Redesigning a nanobody against a putative adenylate kinase

The target is a putative adenylate kinase from Halobacterium salinarum.

Target sequence: MRVAVTGTPGTGKTTATGRLDTALDVAHLNDLVGTEGLYDGVDADRGSKIVDVDAVRDHFAGREDVLVESHLAHRLDDLDAVVVLRCAPETLATRLQDRGDSPEKAAENADSEALAIILSEAVRGHGADAVYEIDTTDRSPDAVAAAIQAVLDGDREPSAGTVDYTDYV

Starting nanobody, numbered sequentially rather than by an antibody scheme: ELQLVESGGGLVQAGGSLTVSCAASGFTGSIALMGWSRQAPGKERELVAMITDSGSTRYADTVEGRFTISRDNAKNTLYLQMNSLKPEDTAMYYCVAYDVVEVNGYYTPYKYWGQGTQVTVSG

Backbone model:
Amino acid sequence: MRVAVTGTPGTGKTTATGRLDTALDVAHLNDLVGTEGLYDGVDADRGSKIVDVDAVRDHFAGREDVLVESHLAHRLDDLDAVVVLRCAPETLATRLQDRGDSPEKAAENADSEALAIILSEAVRGHGADAVYEIDTTDRSPDAVAAAIQAVLDGDREPSAGTVDYTDYV
Amino acid sequence: ELQLVESGGGLVQAGGSLTVSCAASGFTGSIALMGWSRQAPGKERELVAMITDSGSTRYADTVEGRFTISRDNAKNTLYLQMNSLKPEDTAMYYCVAYDVVEVNGYYTPYKYWGQGTQVTVSG
Repeated sequence: MRVAVTGTPGTGKTTATGRLDTALDVAHLNDLVGTEGLYDGVDADRGSKIVDVDAVRDHFAGREDVLVESHLAHRLDDLDAVVVLRCAPETLATRLQDRGDSPEKAAENADSEALAIILSEAVRGHGADAVYEIDTTDRSPDAVAAAIQAVLDGDREPSAGTVDYTDYV
Repeated sequence: ELQLVESGGGLVQAGGSLTVSCAASGFTGSIALMGWSRQAPGKERELVAMITDSGSTRYADTVEGRFTISRDNAKNTLYLQMNSLKPEDTAMYYCVAYDVVEVNGYYTPYKYWGQGTQVTVSG
């Protein structure tokens, strides 16, 4: 079983996936990129490594029983399920600024979340039948982890387009 | 830089129909969302309808059931079919679009407006 947990930065991917009780090997891509050298250059504006997606795909090629967490995780191949975390844009912007992002970067991510960009990319790449949309607004990390666990257990149907924040933009 | 050109406005009698269109060109990323807003004389601009690149739509309550938004992604052209027109629908109709630029999985949306097309409903 190969699973991605993706979403706009600030939707709580790392925290929720860190609370899973699963036999899957949970990989946090931001950590792995640094330790395994899966990058090609640095984004000077954000101070972050430019992920080499082809190198990441090669790293996970042929691996089973893995869950990959990243805002880029939906770009992996051969995924059985793509979980897309969603969040109200106002809440997202607040979370990002509280962790030190500039108001400008927080606003960009909030607008991106309102436009459902990552959701649209996940559906385009994997089809709606593989995508599981989870709204994290006003939910504890444990509640979000339980929702992800339900997807892993087959207790939740695919769902895309059920969360609409386009009124924010 | 994204440019939006509206066309198809005009004078129509109450109860009539009209289609306006918006052609998009010059985008540098992908157009995630397109929509129509309108501004009547002396009023604030209000959202009329929007459509995502996947085809999901949203309408203002005042036009739902009468107006239909659609999008031809191959031509990057947005349409608004307006039926059962009322004098209250008289306004300048503006196309709006978000051109989204991606770097390393981070997205920067840029909002653009057209110059507008006038719709006048008489009677």

Nothing here is measured in the lab: all structures and binding effects are computational predictions.

1. Do p.Thr28Glu, p.Arg58Lys and p.Tyr106Gln compromise binding? No, predicted binding is about the same, and the starting nanobody remains the parent sequence. In CDR2, Lys58 keeps arginine's hydrogen bond to target Thr166 and adds salt bridges to the nearby Asp164 and Asp167. In CDR3, Gln106 gives up tyrosine's packing against target Pro9 and His71 but hydrogen-bonds to Asn109. Binder position 28 has no lasting contact, so gains and losses at the other two may cancel.

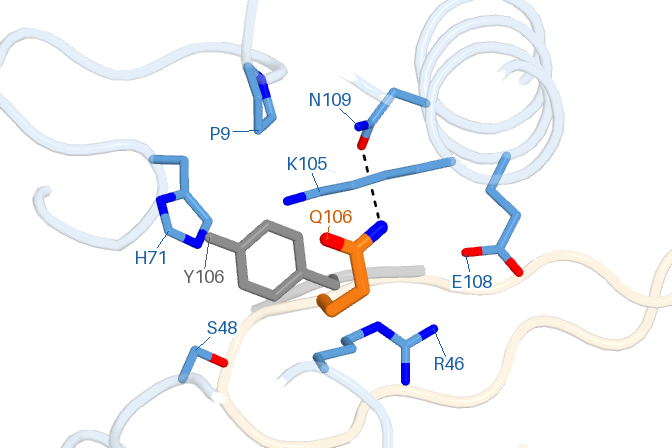
The p.Tyr106Gln substitution, with the old side chain in gray, the new in orange, and target residues including Pro9, Arg46, His71 and Asn109 in blue. These views use one predicted model apiece and draw its polar contacts as dashes; the text follows the consensus of the predictions, so the two can differ.

2. Is the version with p.Asp53Trp, p.Glu102Gln and p.Tyr107Lys a better binder than the parent sequence? No, it is predicted to be poorer. Trp53 trades a salt bridge with target Arg124 for packing against Ala116, Leu119, Ser120 and Val123. Binder Gln102 reduces the salt bridge with target Arg75 to a hydrogen bond. Binder Lys107 pairs with target Glu121 but loses tyrosine's hold on Arg75, Ile117 and Ile118. Any of these exchanges could be costly.

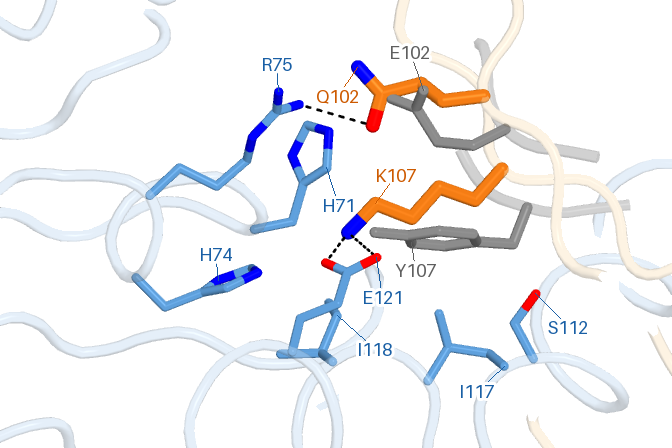
The p.Tyr107Lys and p.Glu102Gln substitutions beside target Arg75, Ile117, Ile118 and Glu121.

3. Do p.Tyr98Asn and p.Tyr106Glu make the nanobody less effective at binding? Yes, far less effective in the prediction. In the parent sequence, Tyr98 rests against target Leu115 and Val169, and Tyr106 against target Pro9, Arg46 and His71. Replacing both rings with smaller polar groups plausibly removes useful packing, but the variant cannot be placed reliably, so its contacts are unknown.

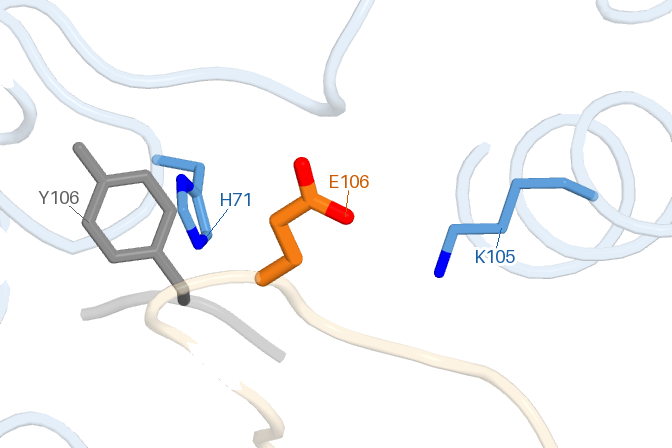
The p.Tyr106Glu substitution near target His71 and Lys105, with the old binder overlaid on the new pose.

4. How would binding shift with p.Asn104Ile and p.Tyr106Gln? It is predicted to weaken sharply. Binder Asn104 hydrogen-bonds to the backbone of target Lys49 and Val51, which an isoleucine side chain cannot do. Since Gln106 is tolerated in trial 1, suspicion falls on Ile104, although the accompanying substitutions differ and no trustworthy bound structure emerges.

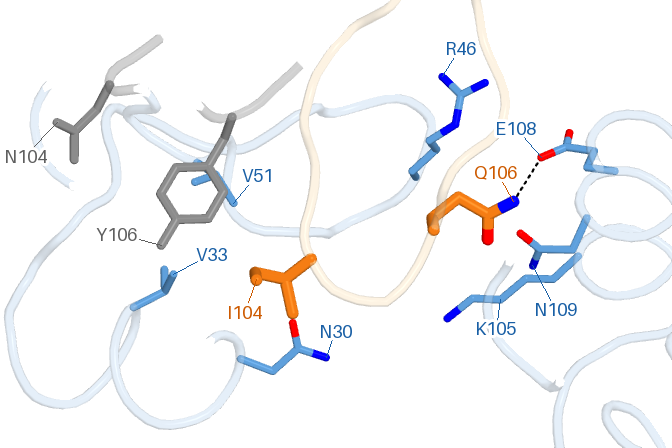
The p.Asn104Ile and p.Tyr106Gln substitutions near target Arg46, Val51 and Asn109, with the old binder overlaid on the new pose.

5. Is binding compromised by p.Asp99Glu and p.Pro109Val? No, it is predicted to strengthen, and both substitutions enter the parent sequence. Val109 keeps proline's packing against target Asp111 and Leu115 but not Glu108, while binder position 99 makes no stable contact either way. Nearby, binder Asn104 switches a hydrogen bond from target Lys49 to Asp43, and the backbone of binder Gly105 bonds to target His71. The benefit may come from CDR3 settling differently.

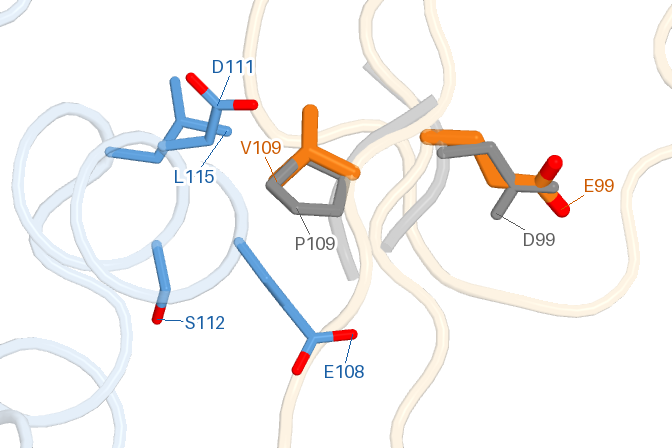
The p.Pro109Val and p.Asp99Glu substitutions with target Glu108, Asp111, Ser112 and Leu115.

6. Does a version carrying p.Thr52Phe, p.Val101Thr and p.Val109Pro outperform the parent sequence? No, it is computed to be a poorer binder. Phe52 gains packing against target Ala116, and binder position 101 still has no lasting contact. The restored proline touches the same residues as valine, but the hydrogen bonds to target Asp43 and His71 gained in trial 5 disappear. That fits a role for position 109 in shaping the loop, without proving it.

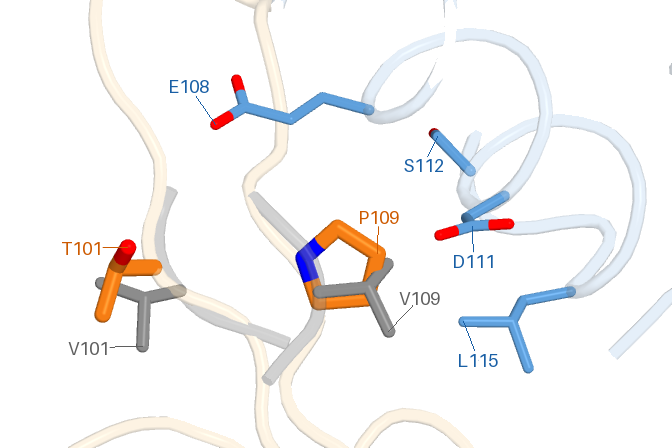
The p.Val109Pro and p.Val101Thr substitutions with target Asp111, Ser112 and Leu115.

7. Do p.Arg58Lys, p.Tyr106Gln and p.Val109Ile render the binder less effective? Yes, it is predicted to be less effective. Lys58 again bridges to target Asp164 and Asp167, and Ile109 retains valine's packing partners. Binder Gln106, however, loses tyrosine's contact with target His71, and the loop's hydrogen bonds to Asp43 and His71 also go. These losses may outweigh the added charge pairs.

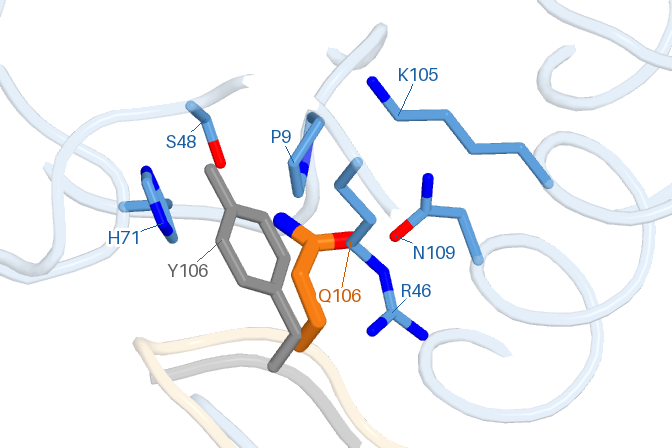
The p.Tyr106Gln substitution among target Pro9, Arg46, His71 and Asn109.

8. What happens to binding if the nanobody takes on p.Gly105Tyr, p.Tyr106Leu and p.Val109Asn? It is expected to weaken. Tyr105 replaces glycine's backbone bond to target His71 with packing against Val53, Leu72 and Arg75, while binder Leu106 touches only target Arg46. Binder Asn109 hydrogen-bonds to target Glu108 and Ser112 but stops packing against Asp111. Binder Asn104 and Thr108 lose hydrogen bonds too, so the new contacts may come at the expense of the loop's overall fit.

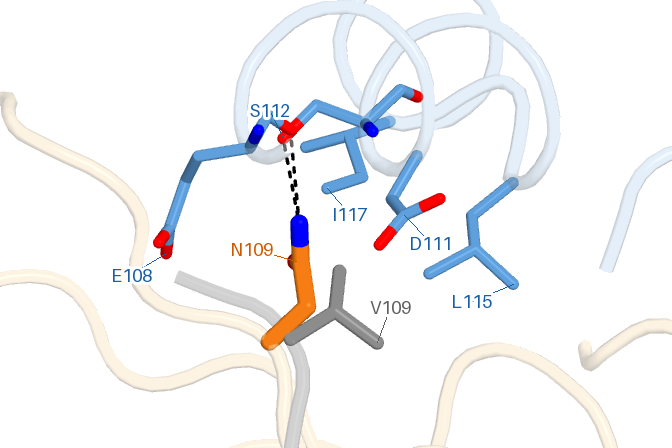
The p.Val109Asn substitution beside target Glu108, Asp111, Ser112 and Leu115.

9. Do p.Arg58Ser, p.Gly105Thr and p.Val109Asn harm binding? Yes, predicted binding is severely compromised. Serine is probably too short to reach target Thr166 and Asp167 as arginine does, threonine restricts a backbone that bonded to target His71, and asparagine puts a polar group where valine met target Leu115. These remain guesses, because the variant's placement is uncertain.

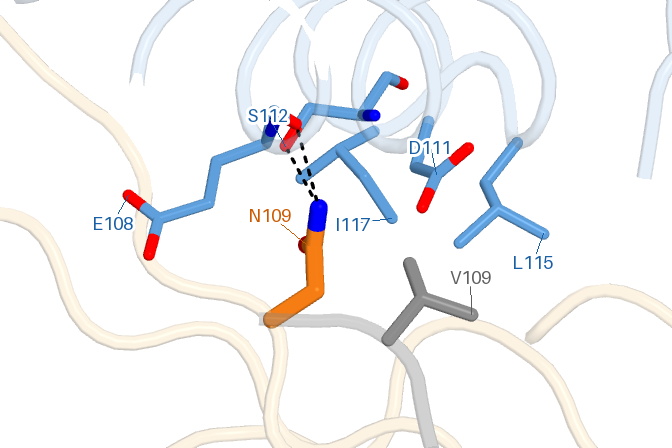
The p.Val109Asn substitution with target Asp111, Leu115 and Ile117.

10. Is the nanobody with p.Arg58Lys, p.Tyr98His and p.Tyr110Ser better than the parent sequence? Yes, it is the better binder by prediction, and all three substitutions carry forward. Where arginine only leaned on target Asp167, Lys58 forms salt bridges with both Asp164 and Asp167, and it still hydrogen-bonds to Thr166. Binder His98 touches target Leu115 as well as Val169, and binder position 110 has no stable contact. Lysine suits this acidic patch, but it also appears in trials 1 and 7 without a net gain, so the credit belongs to the combination.

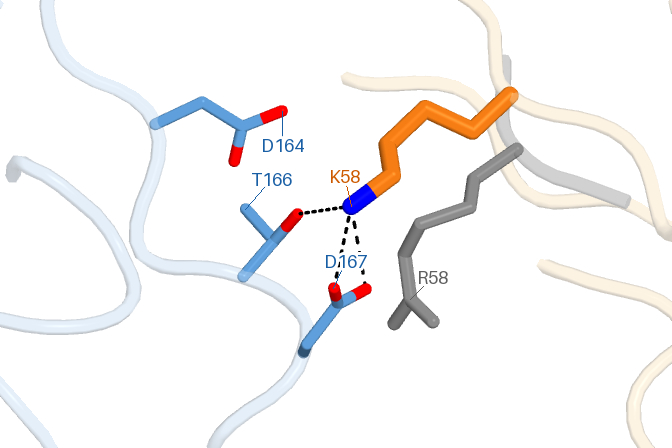
The p.Arg58Lys substitution facing target Asp164, Thr166 and Asp167.

11. Do p.Lys58His, p.Asn104Trp and p.Val109Ser leave the binder less effective? Yes, its computed binding is far weaker. A mostly neutral histidine is unlikely to preserve the salt bridges to target Asp164 and Asp167. Tryptophan is much bulkier than the asparagine bonded to target Asp43, and serine offers target Leu115 less nonpolar surface than valine. With no dependable model of the complex, the cause stays open.

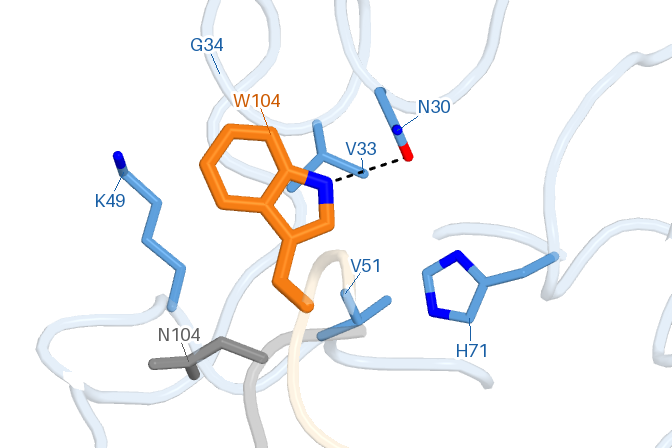
The p.Asn104Trp substitution near target Lys49, Val51 and His71, with the old binder overlaid on the new pose.

12. How would binding respond to p.Ala32Trp, p.Lys58Arg and p.Glu102Trp? It is predicted to fall steeply. Arg58 keeps lysine's salt bridges, which points toward the tryptophans. In CDR1, Trp32 lies against target Ile117, Ser120 and Arg124, whereas alanine touched Leu115. Binder Trp102 packs against target Leu72 and Arg75 but forfeits the salt bridge to that arginine. Lost charge pairing or added bulk could be responsible.

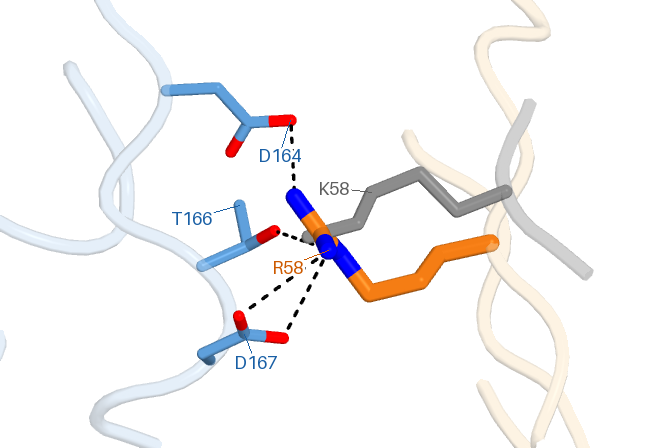
The p.Lys58Arg substitution facing target Asp164, Thr166 and Asp167.

13. Does binding suffer with p.Thr52Asn, p.Gly105Asp and p.Thr108Arg? Yes, modelled binding suffers badly. Arg108 swaps a hydrogen bond to target Glu108 for salt bridges to Asp43 and Asp45. Binder Asp105 bonds to target Asn30 instead of His71, and binder position 52 remains without a steady partner. The nanobody shifts, losing the contacts of its Lys58 with target Asp164 and its His98 with target Val169, so the new salt bridges seem a poor exchange.

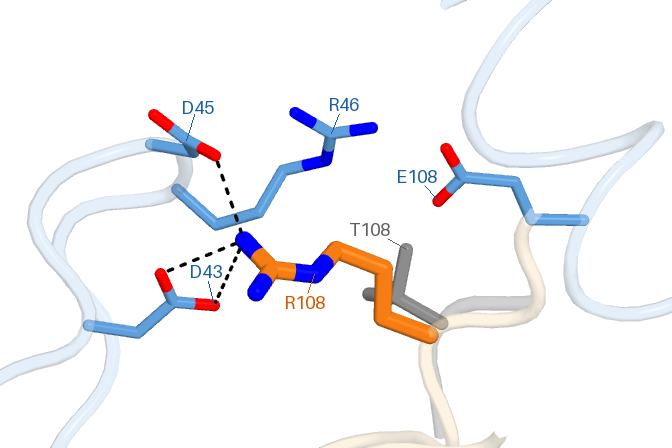
The p.Thr108Arg substitution near target Asp43, Asp45, Arg46 and Glu108, with the old binder overlaid on the new pose.

14. Do p.Leu33Ile, p.Tyr107Gln and p.Thr108His give a better binder than the parent sequence? No, the prediction is for a much poorer one. Ile33 adds target Thr166 to its Leu115 contact, and binder His108 hydrogen-bonds to target Arg46 as well as Glu108. Binder Gln107 still touches target Ile117 but loses tyrosine's hydrogen bonds to Arg75 and Glu121. That loss is the likeliest culprit, though it is not tested alone.

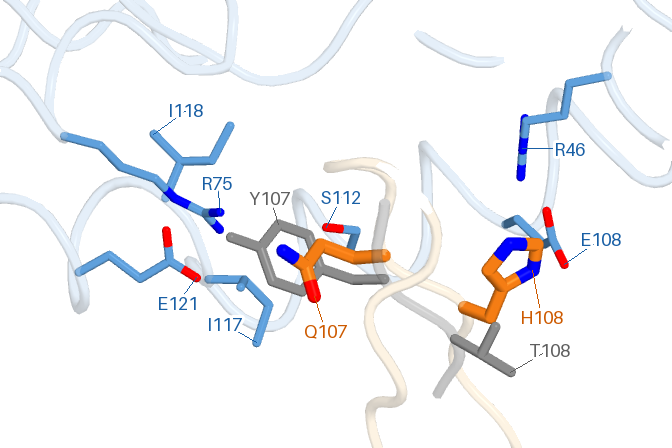
The p.Tyr107Gln and p.Thr108His substitutions among target Arg46, Arg75, Glu108, Ile117 and Glu121.

15. Do p.Gly105Tyr and p.Tyr106Arg make the binder less effective? No, it is predicted to be about equally effective, and the parent sequence stays. Tyr105 covers target Val53, Leu72 and Arg75, and binder Arg106 forms salt bridges with target Asp43 and Glu108. Both positions let go of target His71, however, and the new arginine sits close to the positively charged target Arg46, which may offset the gains.

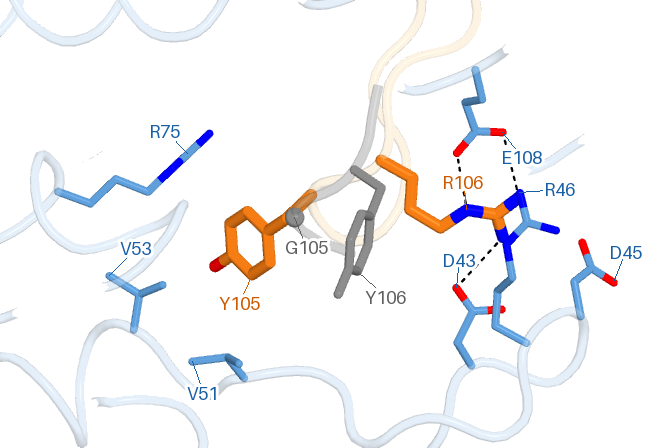
The p.Tyr106Arg and p.Gly105Tyr substitutions among target Asp43, Arg46, Val53, Arg75 and Glu108.

16. How would binding shift with p.Gly105Tyr, p.Tyr106Arg and p.Thr108Lys? It is predicted to strengthen, and all three substitutions are kept. Tyr105 and Arg106 make much the same contacts as in trial 15, with the ring also reaching target Ile50. The only sequence difference from that trial is Lys108, so it tips the balance in this setting. Its contacts do not explain why: it drops threonine's hydrogen bond to target Glu108 and merely grazes that residue and Asp45. Attraction to these acidic groups at a distance is one possibility.

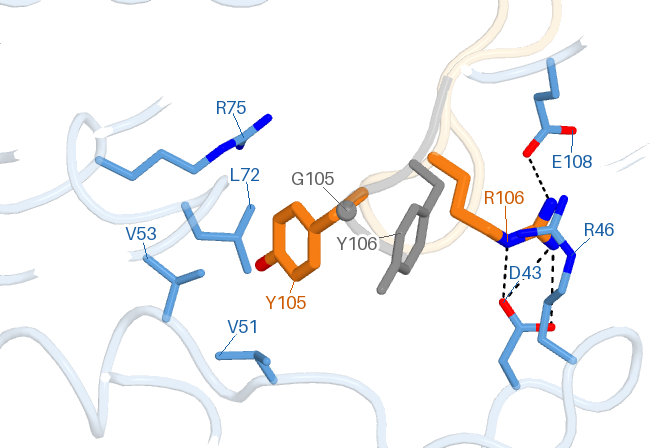
The p.Tyr106Arg and p.Gly105Tyr substitutions among target Asp43, Arg46, Val53, Leu72, Arg75 and Glu108.

The best design overall comes from trial 16 and is predicted to bind far better than the starting nanobody, with a confidently modelled interface. It carries p.Arg58Lys, p.Tyr98His, p.Asp99Glu, p.Gly105Tyr, p.Tyr106Arg, p.Thr108Lys, p.Pro109Val and p.Tyr110Ser.

Final sequence: ELQLVESGGGLVQAGGSLTVSCAASGFTGSIALMGWSRQAPGKERELVAMITDSGSTKYADTVEGRFTISRDNAKNTLYLQMNSLKPEDTAMYYCVAHEVVEVNYRYKVSKYWGQGTQVTVSG

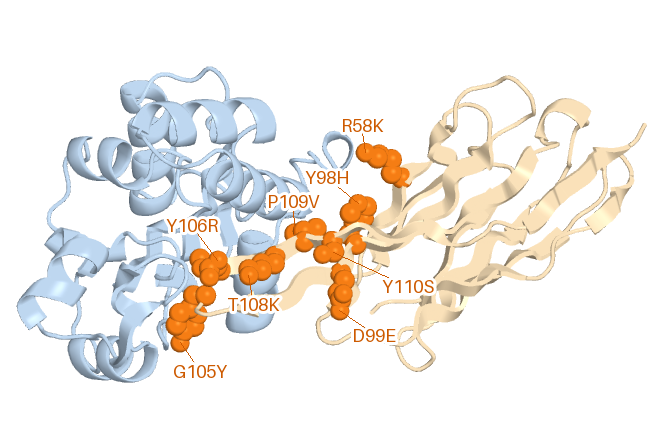
The whole final complex, with the target in pale blue, the binder in pale orange and the side chains that differ from the start as orange spheres.

For this target, the predictions favor an interface carried mainly by CDR3, supported by a positive side chain at binder position 58 facing target Asp164 and Asp167. Within CDR3, they favor an acid at 102 for target Arg75, a small hydrogen-bonding asparagine at 104 near target Asp43, and a tyrosine at 107 that links target Arg75 and Glu121 while resting on Ile117. Binder Tyr105 suits the nonpolar patch of target Ile50, Val53 and Leu72, and binder Arg106 reaches target Asp43 and Glu108, though this pair improves predicted binding only when joined by Lys108. Binder Leu33, His98, Val100 and Val109 supply moderately sized side chains for packing around target Leu115, Ile117 and Val169.

The predictions disfavor designs with hydrophobic residues at binder position 104, no acid at 102, no ring at 98 or 107, no positive charge at 58, or a replacement for Val109. Each warning comes from combined substitutions, so none is a verdict on one residue. Extra salt bridges also appear to be a poor bargain when they come with a shift in the binder's position and the loss of existing contacts.